The target is the NADPH-dependent FMN reductase-like domain-containing protein from Lactobacillaceae.

Target sequence: MKTLFLNFSKNTNGLTASLAHKSFNFNNIKTINLVNYKINPLGQKFYDDDEFKEICNEISKTDNIIIGTPIYWSSMSSYMKIFIDRMTEVMEENPFNNKKLFLVVCGTAPEDAFPHIKHVWEKISKRFNMQLVKSVSN

Starting minibinder: SKLSKEEREKIYEERAKVVYEKNKAELKEHGVELNDEDFKEIAKIMDVFLKKNGFEEYMDNLSDDMMEDLFLMVVEYYAKGGTVESLAQ

Predicted structure:
Amino acid sequence: MKTLFLNFSKNTNGLTASLAHKSFNFNNIKTINLVNYKINPLGQKFYDDDEFKEICNEISKTDNIIIGTPIYWSSMSSYMKIFIDRMTEVMEENPFNNKKLFLVVCGTAPEDAFPHIKHVWEKISKRFNMQLVKSVSN
Amino acid sequence: SKLSKEEREKIYEERAKVVYEKNKAELKEHGVELNDEDFKEIAKIMDVFLKKNGFEEYMDNLSDDMMEDLFLMVVEYYAKGGTVESLAQ
């Protein structure tokens, strides 16, 4: 079983990543730190060499997807929101089909934002035929 | 932990000031401007957060990445009226 961790934190080796590794008992996790990728917001072209489809290709090769976000200003990170918006572009080809999804949320007082972030991914999971297996916060 | 709570809080206070200056423009856009008293309270919140959430192994020697993560999370909580007491519950 192949497991991919999508890290939506500004910091690649921060508290979100630490929590993600502690929360699920997976071996051999591959990590993609979204902060290091050129991803245009939907409808924008800041980068000519956009890398969203490259990430989708890696997703298509995995069985388990861990998604991790800090809480910034009562919500998911902008990296996560931009990624979600761009998923609109791959609904037909659906690289997420049949994937098991694991959500981790890290914040000072996560109870305010965690239910809302979880709700978003519940809806996305249904839309993209994923199974949201577990969602945790600190 | 080898450092006392007071020693850790002094370190967190000074390191938080560094992260604040790096992010000052963005924080100001969100209505956040901090003074010296704010950093003292933020340092206390940082210490409690790390202890409560199983990050004790990092309390004496946070990486720069973890310090920045911690500051950005804590400053939002603090700006919204969060306190050490509320977090410690």
């Amino acid at each position: 079983m192949k497991t991919l961790f999508l890290n939506f934190s500004k910091n690649t080796n921060g508290l979100t990543a630490s929590l993600a590794h502690k929360s699920f008992n997976f071996n051999n996790i591959k990590t993609i730190n979204l902060v290091n990728y050129k991803i245009n917001p939907l409808g924008q072209k800041f980068y000519d060499d956009d890398e969203f489809k490259e990430i989708c290709n890696e997703i298509s090769k995995t069985d388990n997807i861990i998604i991790g976000t800090p809480i910034y200003w009562s919500s998911m990170s902008s990296y996560m929101k931009i990624f979600i918006d761009r998923m609109t572009e791959v609904m037909e080809e659906n690289p997420f089909n049949n994937k098991k999804l694991f959500l981790v949320v890290c914040g000072t007082a996560p109870e305010d934002a965690f239910p809302h972030i979880k709700h978003v991914w519940e809806k996305i999971s249904k839309r993209f035929n994923m199974q949201l297996v577990k969602s945790v916060s600190n | 932990s080898k450092l006392s709570k007071e020693e850790r809080e002094k370190i967190y206070e000074e390191r938080a000031k560094v992260v604040y200056e790096k992010n000052k423009a963005e924080l100001k856009e969100h209505g956040v401007e901090l003074n010296d008293e704010d950093f003292k309270e933020i340092a206390k919140i940082m210490d409690v957060f790390l202890k409560k959430n199983g990050f004790e192994e990092y309390m004496d020697n946070l990486s720069d990445d973890m310090m920045e993560d911690l500051f950005l999370m804590v400053v939002e909580y603090y700006a919204k009226g969060g306190t050490v007491e509320s977090l410690a519950q």

All structures and binding outcomes here are computed, and none has been checked by experiment.

## Step 1

The starting binder is our first parent, the design to beat. In its fourth helix, L70 rests on target L15, while K80 hydrogen-bonds to target S74 and forms a salt bridge with D112. What does L70->W/K80->Y do?

Prediction: The modelled interface deteriorates, and the parent stays. No reliable binding arrangement emerges. Tryptophan may crowd L15, though either edit could be responsible.

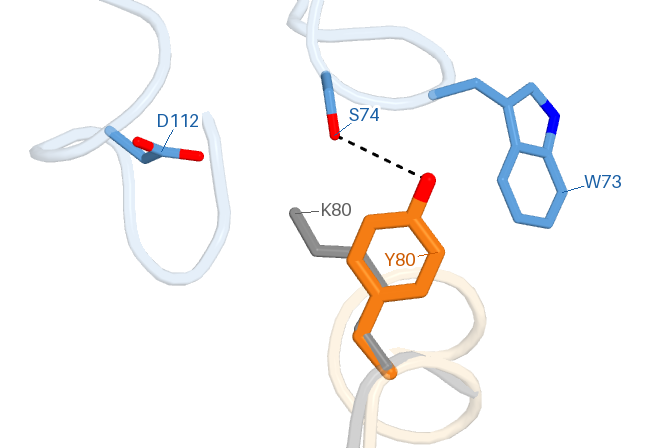
K80->Y beside target W73, S74 and D112, with the old side chain gray, the new one orange and target residues blue. Dashes in these pictures mark polar contacts in a single prediction; the description keeps to bonds found in a majority of the models.

## Step 2

Binder N53, in helix 2, hydrogen-bonds to target N138, and L87, in helix 5, leans on target T108. How does N53->S/L87->Q fare?

Prediction: Essentially unchanged, so we keep the parent. Serine preserves the N138 bond. Glutamine bonds to T108's backbone while binder V74 loses its bond to T108, perhaps an even trade. Binder F55 also reaches target C106.

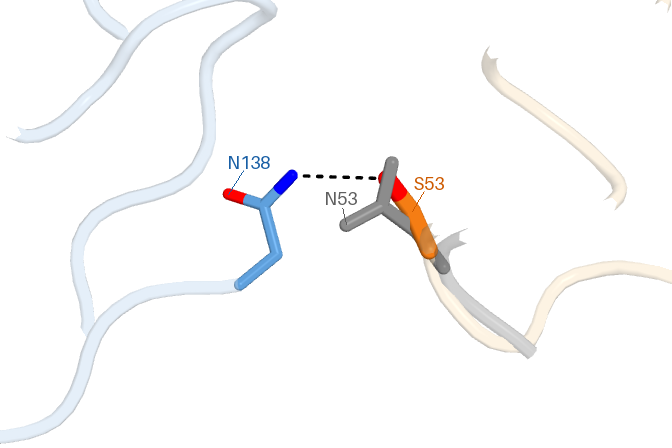
N53->S beside target N138.

## Step 3

Binder D38, in helix 2, has no lasting target contact. Does D38->E matter?

Prediction: Modelled binding holds level, and the edit is dropped. Glutamate keeps the charge and also stays clear of the target. Binder L72 picks up target K10, to no evident benefit.

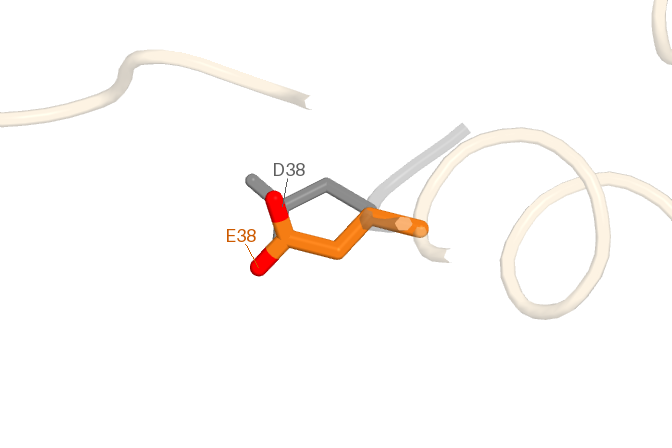
D38->E, with no target residue near enough to draw.

## Step 4

Binder L27, in helix 1, grazes target W73, and L87 lies against target T108. What follows from L27->A/L87->R?

Prediction: A predicted loss, leaving the parent in place. The binder cannot be positioned reliably. Alanine may weaken the helix's support, or charged arginine may suit T108's surroundings poorly.

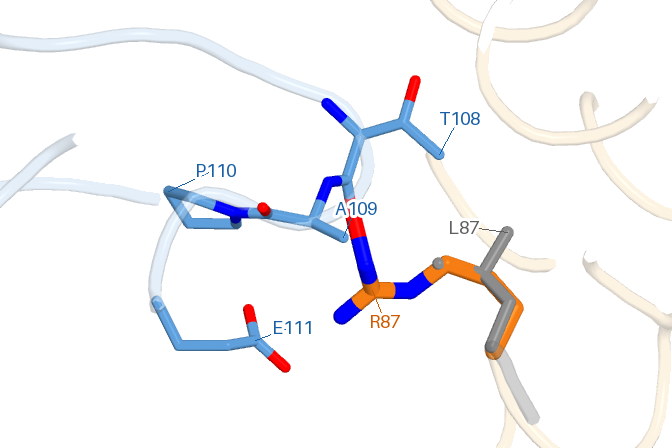
L87->R near target T108, A109, P110 and E111.

## Step 5

Consider the same binder leucine against target T108. What about L87->M alone?

Prediction: The modelled interface improves, and this becomes the parent. Methionine keeps the contact, although binder M73 and V74 lose their backbone hydrogen bonds to T108. A flexible nonpolar chain may fit better, but the contacts do not explain the gain.

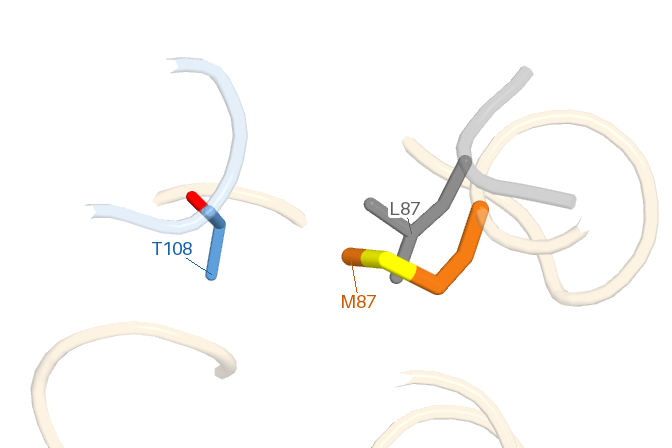
L87->M beside target T108.

## Step 6

Binder L70 sits against target L15. What happens with L70->A?

Prediction: The edit is expected to help and is carried forward. Alanine only brushes L15, but binder F49 and L50 now reach it, while M73 trades L15 for target P70. A small side chain probably lets helix 2 close around L15, consistent with the loss when tryptophan was present.

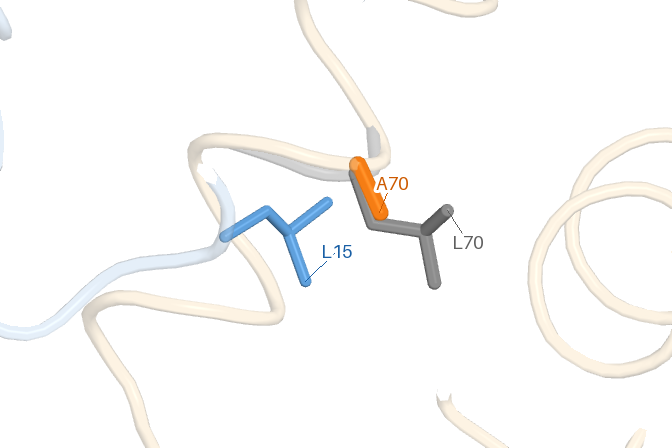
L70->A beside target L15.

## Step 7

Binder F55, in helix 3, touches target L15. E76, in helix 4, lies against target W73 and hydrogen-bonds to the backbone of W73 and S74. Where does F55->V/E76->F lead?

Prediction: A large predicted loss, so the parent stands. No dependable complex is modelled. Valine offers less nonpolar surface, and phenylalanine cannot make glutamate's hydrogen bonds; either could matter.

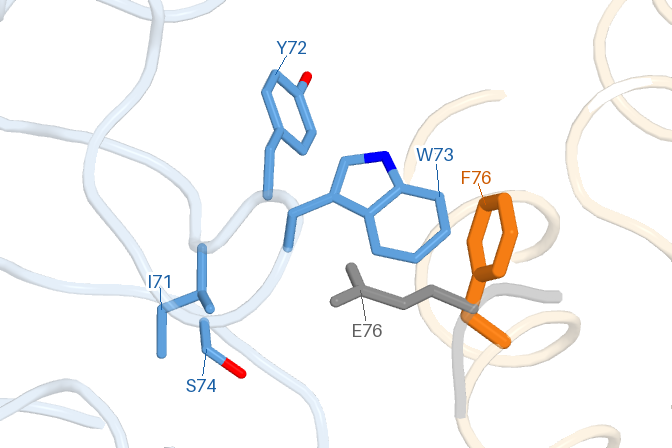
E76->F near target I71, Y72, W73 and S74.

## Step 8

In helix 4, binder D65 touches target N11 and N13 and bonds to N13's backbone, while M66 covers target G14 and L15. How will D65->N/M66->L do?

Prediction: The pair is predicted to diminish binding sharply and is discarded. Leucine keeps methionine's partners, but asparagine only skims N13. Binder L50 loses target L15, and E68 loses N11. A weaker hold on the loop is plausible, though neither edit is isolated.

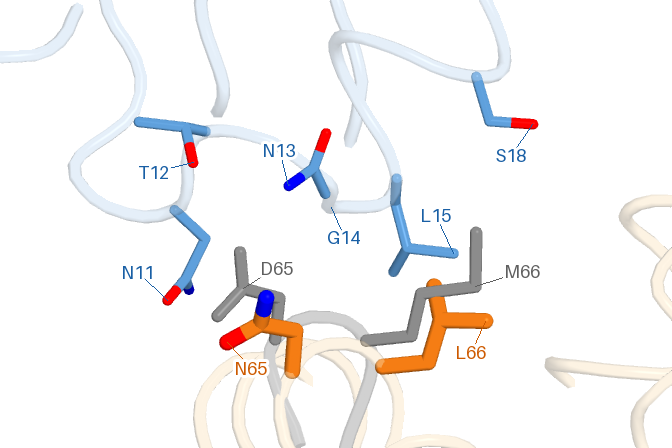
D65->N/M66->L near target N11, T12, N13, G14, L15 and S18.

## Step 9

Also in helix 4, binder V75 makes no regular target contact, and K80 hydrogen-bonds to target S74. What comes of V75->S/K80->E?

Prediction: A predicted gain, and both edits enter the parent. Serine stays off the target, while glutamate gives up the S74 bond and just grazes W73. That bond seems dispensable, but the contacts leave the improvement unexplained.

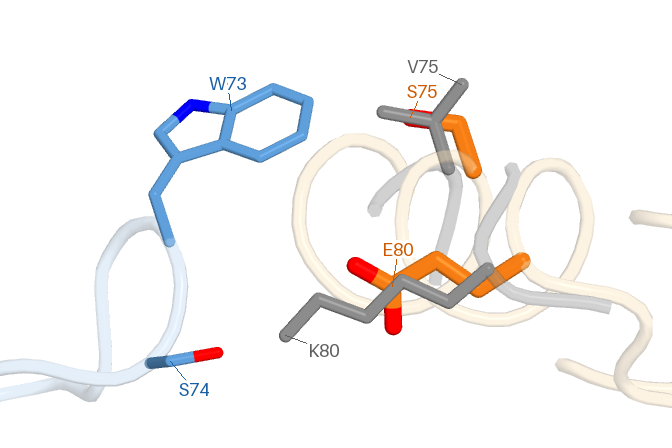
V75->S/K80->E near target W73 and S74.

## Step 10

Binder F49, in helix 2, spans target L15, G107 and T108. E76 touches target W73 and bonds to its backbone. What is the effect of F49->A/E76->V?

Prediction: The modelled interface deteriorates badly, and we keep the parent. Neither replacement holds a target contact, and binder N53 loses its bond to target N138. Both shorter side chains probably fall short of their partners.

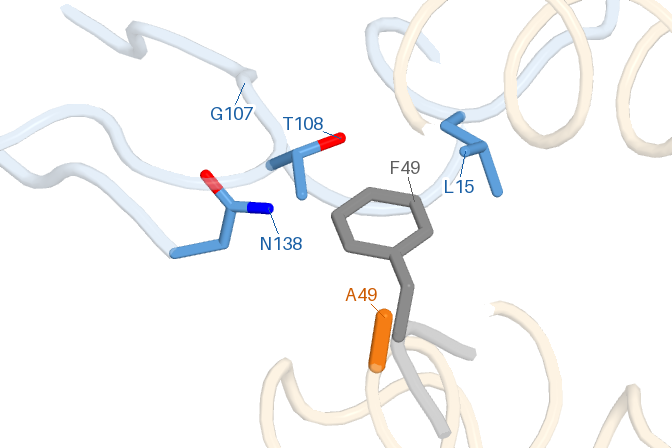
F49->A near target L15, G107, T108 and N138.

## Step 11

Binder V74, in helix 4, lightly touches target T108. What does the extra carbon of V74->I do?

Prediction: It is expected to hurt, so valine stays. Isoleucine still only brushes T108. Binder M73 shifts from target P70 toward L15 and G107, and F49 loses G107, suggesting that added bulk displaces the neighbours.

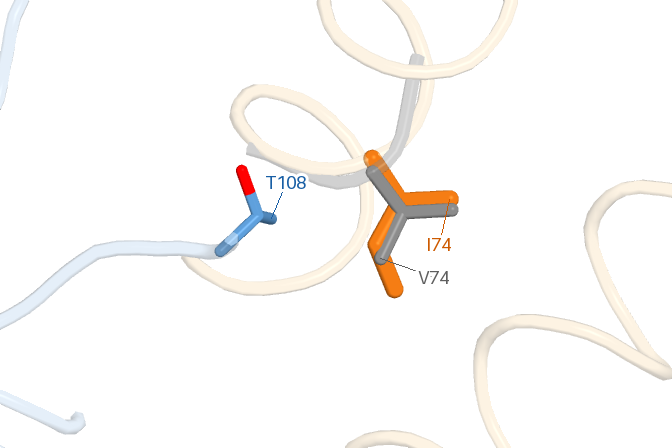
V74->I beside target T108.

## Step 12

Binder V19, in helix 1, has no persistent target contact, and N53 bonds to target N138. How does V19->A/N53->S compare?

Prediction: The pair is predicted to boost binding and gives us a new parent. Alanine remains off the target, serine keeps the N138 bond, and binder F55 gains target C106. That contact also accompanied serine in step 2, without a net gain, so neither edit can claim sole credit.

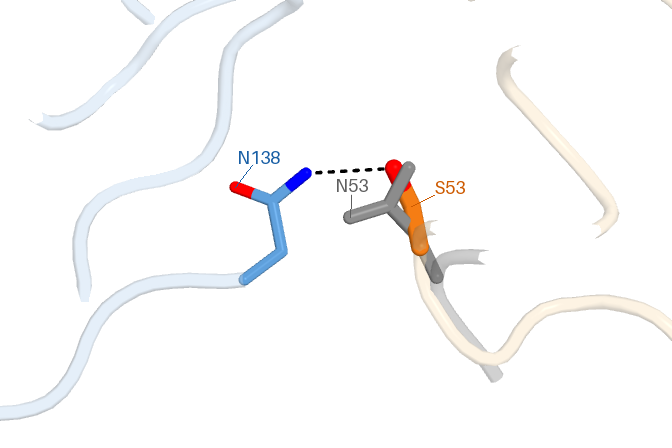
N53->S next to target N138.

## Step 13

Binder L72, in helix 4, rests against target K10. What would L72->Y change?

Prediction: The modelled interface is about as good as before, and leucine stays. Tyrosine keeps K10, reaches the target's own Y72 and hydrogen-bonds to target W73. Meanwhile binder E68 loses target N11 and M73 loses P70, which may cancel the additions.

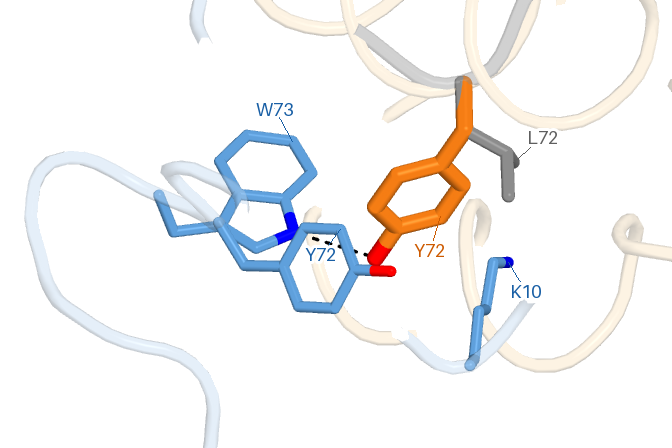
Binder L72->Y near target K10, Y72 and W73.

## Step 14

Binder F49 covers target L15, G107 and T108, and V74 skims T108. What should we expect of F49->V/V74->L?

Prediction: A steep predicted loss, and neither edit is kept. Both replacements touch T108, but position 49 loses L15 and G107, and binder L50 also leaves L15. Leucine apparently cannot compensate for the missing ring, and may itself crowd the site.

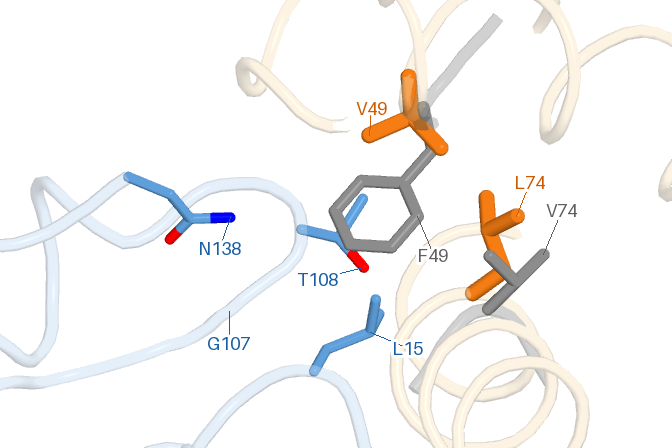
F49->V/V74->L near target L15, G107, T108 and N138.

## Step 15

Binder Y58, in helix 3, hydrogen-bonds to target S18. How does Y58->R turn out?

Prediction: The edit is expected to hurt greatly, so the parent is retained. Arginine finds no stable target partner. Some contacts appear elsewhere, but binder N23, H30 and L50 lose target K10, W73 and L15, respectively. Such scattered changes suggest that tyrosine helps set the binder's orientation.

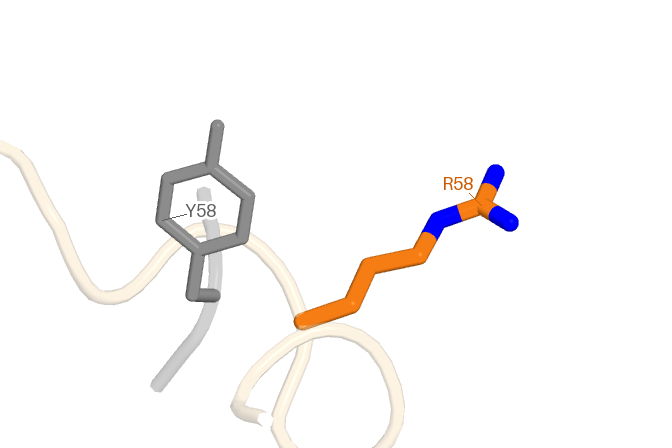
Y58->R, with the old binder overlaid on the new pose and no target residue near enough to draw.

## Step 16

Binder F49 bridges target L15, G107 and T108. D65 touches target N11 and N13 and bonds to the backbone of T12 and N13. What does F49->S/D65->H bring?

Prediction: The modelled interface deteriorates severely, and the parent remains. Histidine preserves aspartate's contacts, whereas serine merely grazes T108. Losing the ring is the likelier cause, though the lost negative charge could contribute.

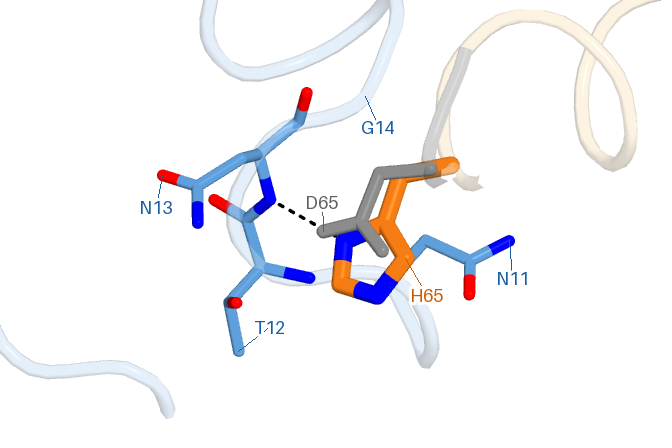
D65->H near target N11, T12, N13 and G14.

## Step 17

Binder D69, in helix 4, nestles against target N11 and L15, hydrogen-bonding to N11 and to L15's backbone. What happens with D69->F?

Prediction: A major predicted loss, so aspartate stays. The binder has no trustworthy placement. A bulky ring probably fits poorly and leaves these polar groups without a partner.

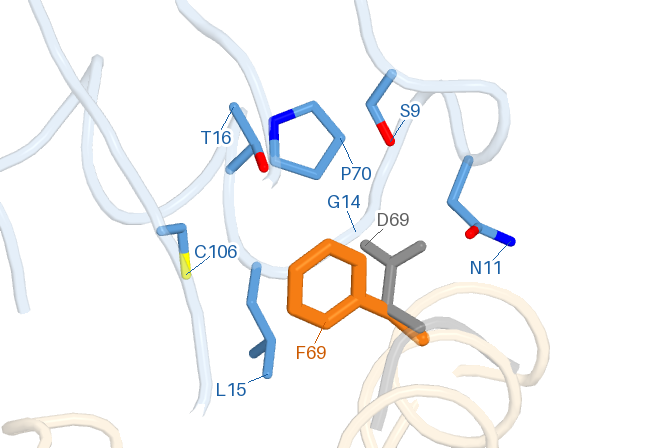
D69->F near target S9, N11, G14, L15, T16, P70 and C106.

## Step 18

Binder D69 bonds to target N11 and L15, and M87 touches target T108. What about D69->Y/M87->V?

Prediction: The pair is predicted to diminish binding greatly and is set aside. Again no reliable complex emerges. Step 17 suggests that a ring at 69 could suffice to explain this, leaving valine's effect unknown.

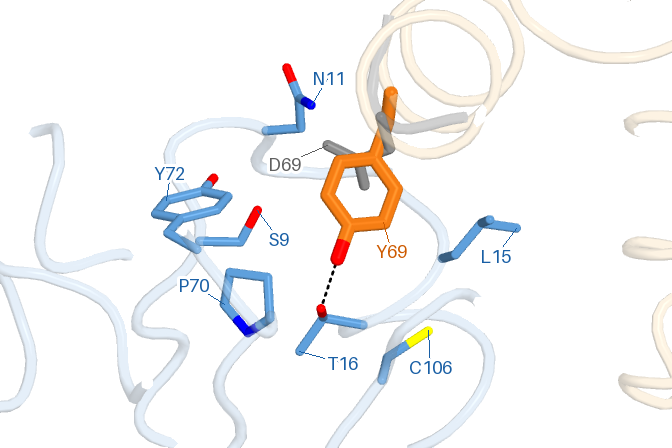
D69->Y near target S9, N11, L15, T16, P70, Y72 and C106.

## Step 19

D69->N keeps the shape of the binder aspartate that bonds to target N11 and L15, but removes its charge. What is the result?

Prediction: The modelled interface deteriorates sharply, and the parent is kept. Asparagine touches both residues and bonds to L15's backbone, but loses the N11 hydrogen bond. Binder D65 also loses its bond to target T12. The site appears to need the carboxylate as well as the compact shape.

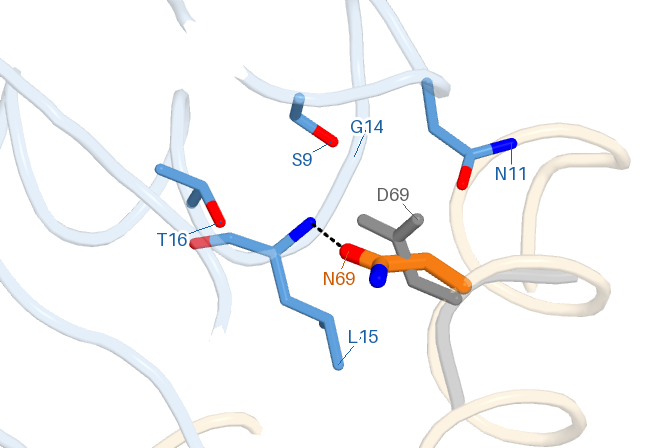
D69->N near target S9, N11, G14, L15 and T16.

## What the target wants

The best design is the parent from step 12, carrying V19->A/N53->S/L70->A/V75->S/K80->E/L87->M. Its interface is confidently modelled, and its predicted binding is far better than the start's.

Final minibinder: SKLSKEEREKIYEERAKVAYEKNKAELKEHGVELNDEDFKEIAKIMDVFLKKSGFEEYMDNLSDDMMEDAFLMVSEYYAEGGTVESMAQ

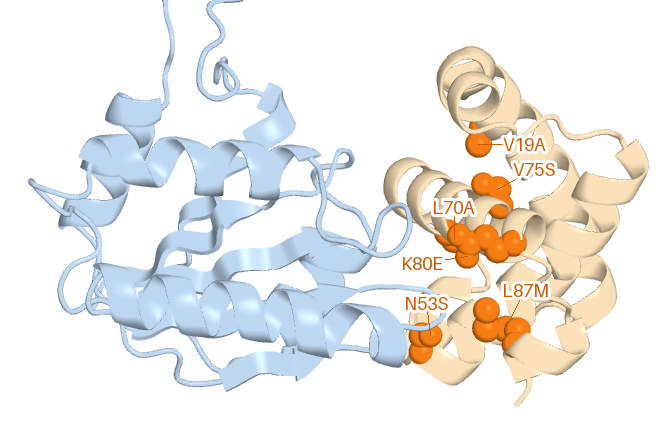
The final complex, with the target pale blue, the binder pale orange and side chains that differ from the start as orange spheres.

The predictions favor polar partners for the target's N11–L15 stretch, above all binder D69, supported by D65 and E68. They also favor nonpolar cover for target L15 and C106–T108, supplied by binder F49, L50, F55, M66, M73 and Y77. Nearby, they prefer a small alanine at binder position 70, valine over isoleucine at 74, and methionine over leucine at 87.

Around this centre, the favored design hydrogen-bonds through binder Y58 to target S18, S53 to N138, and E76 to the backbone of W73. The predictions argue against a ring or a neutral amide at 69, and against arginine at 58. Shrinking F49 or replacing E76 with a nonpolar residue also looks unfavorable, though those edits are seen only in pairs.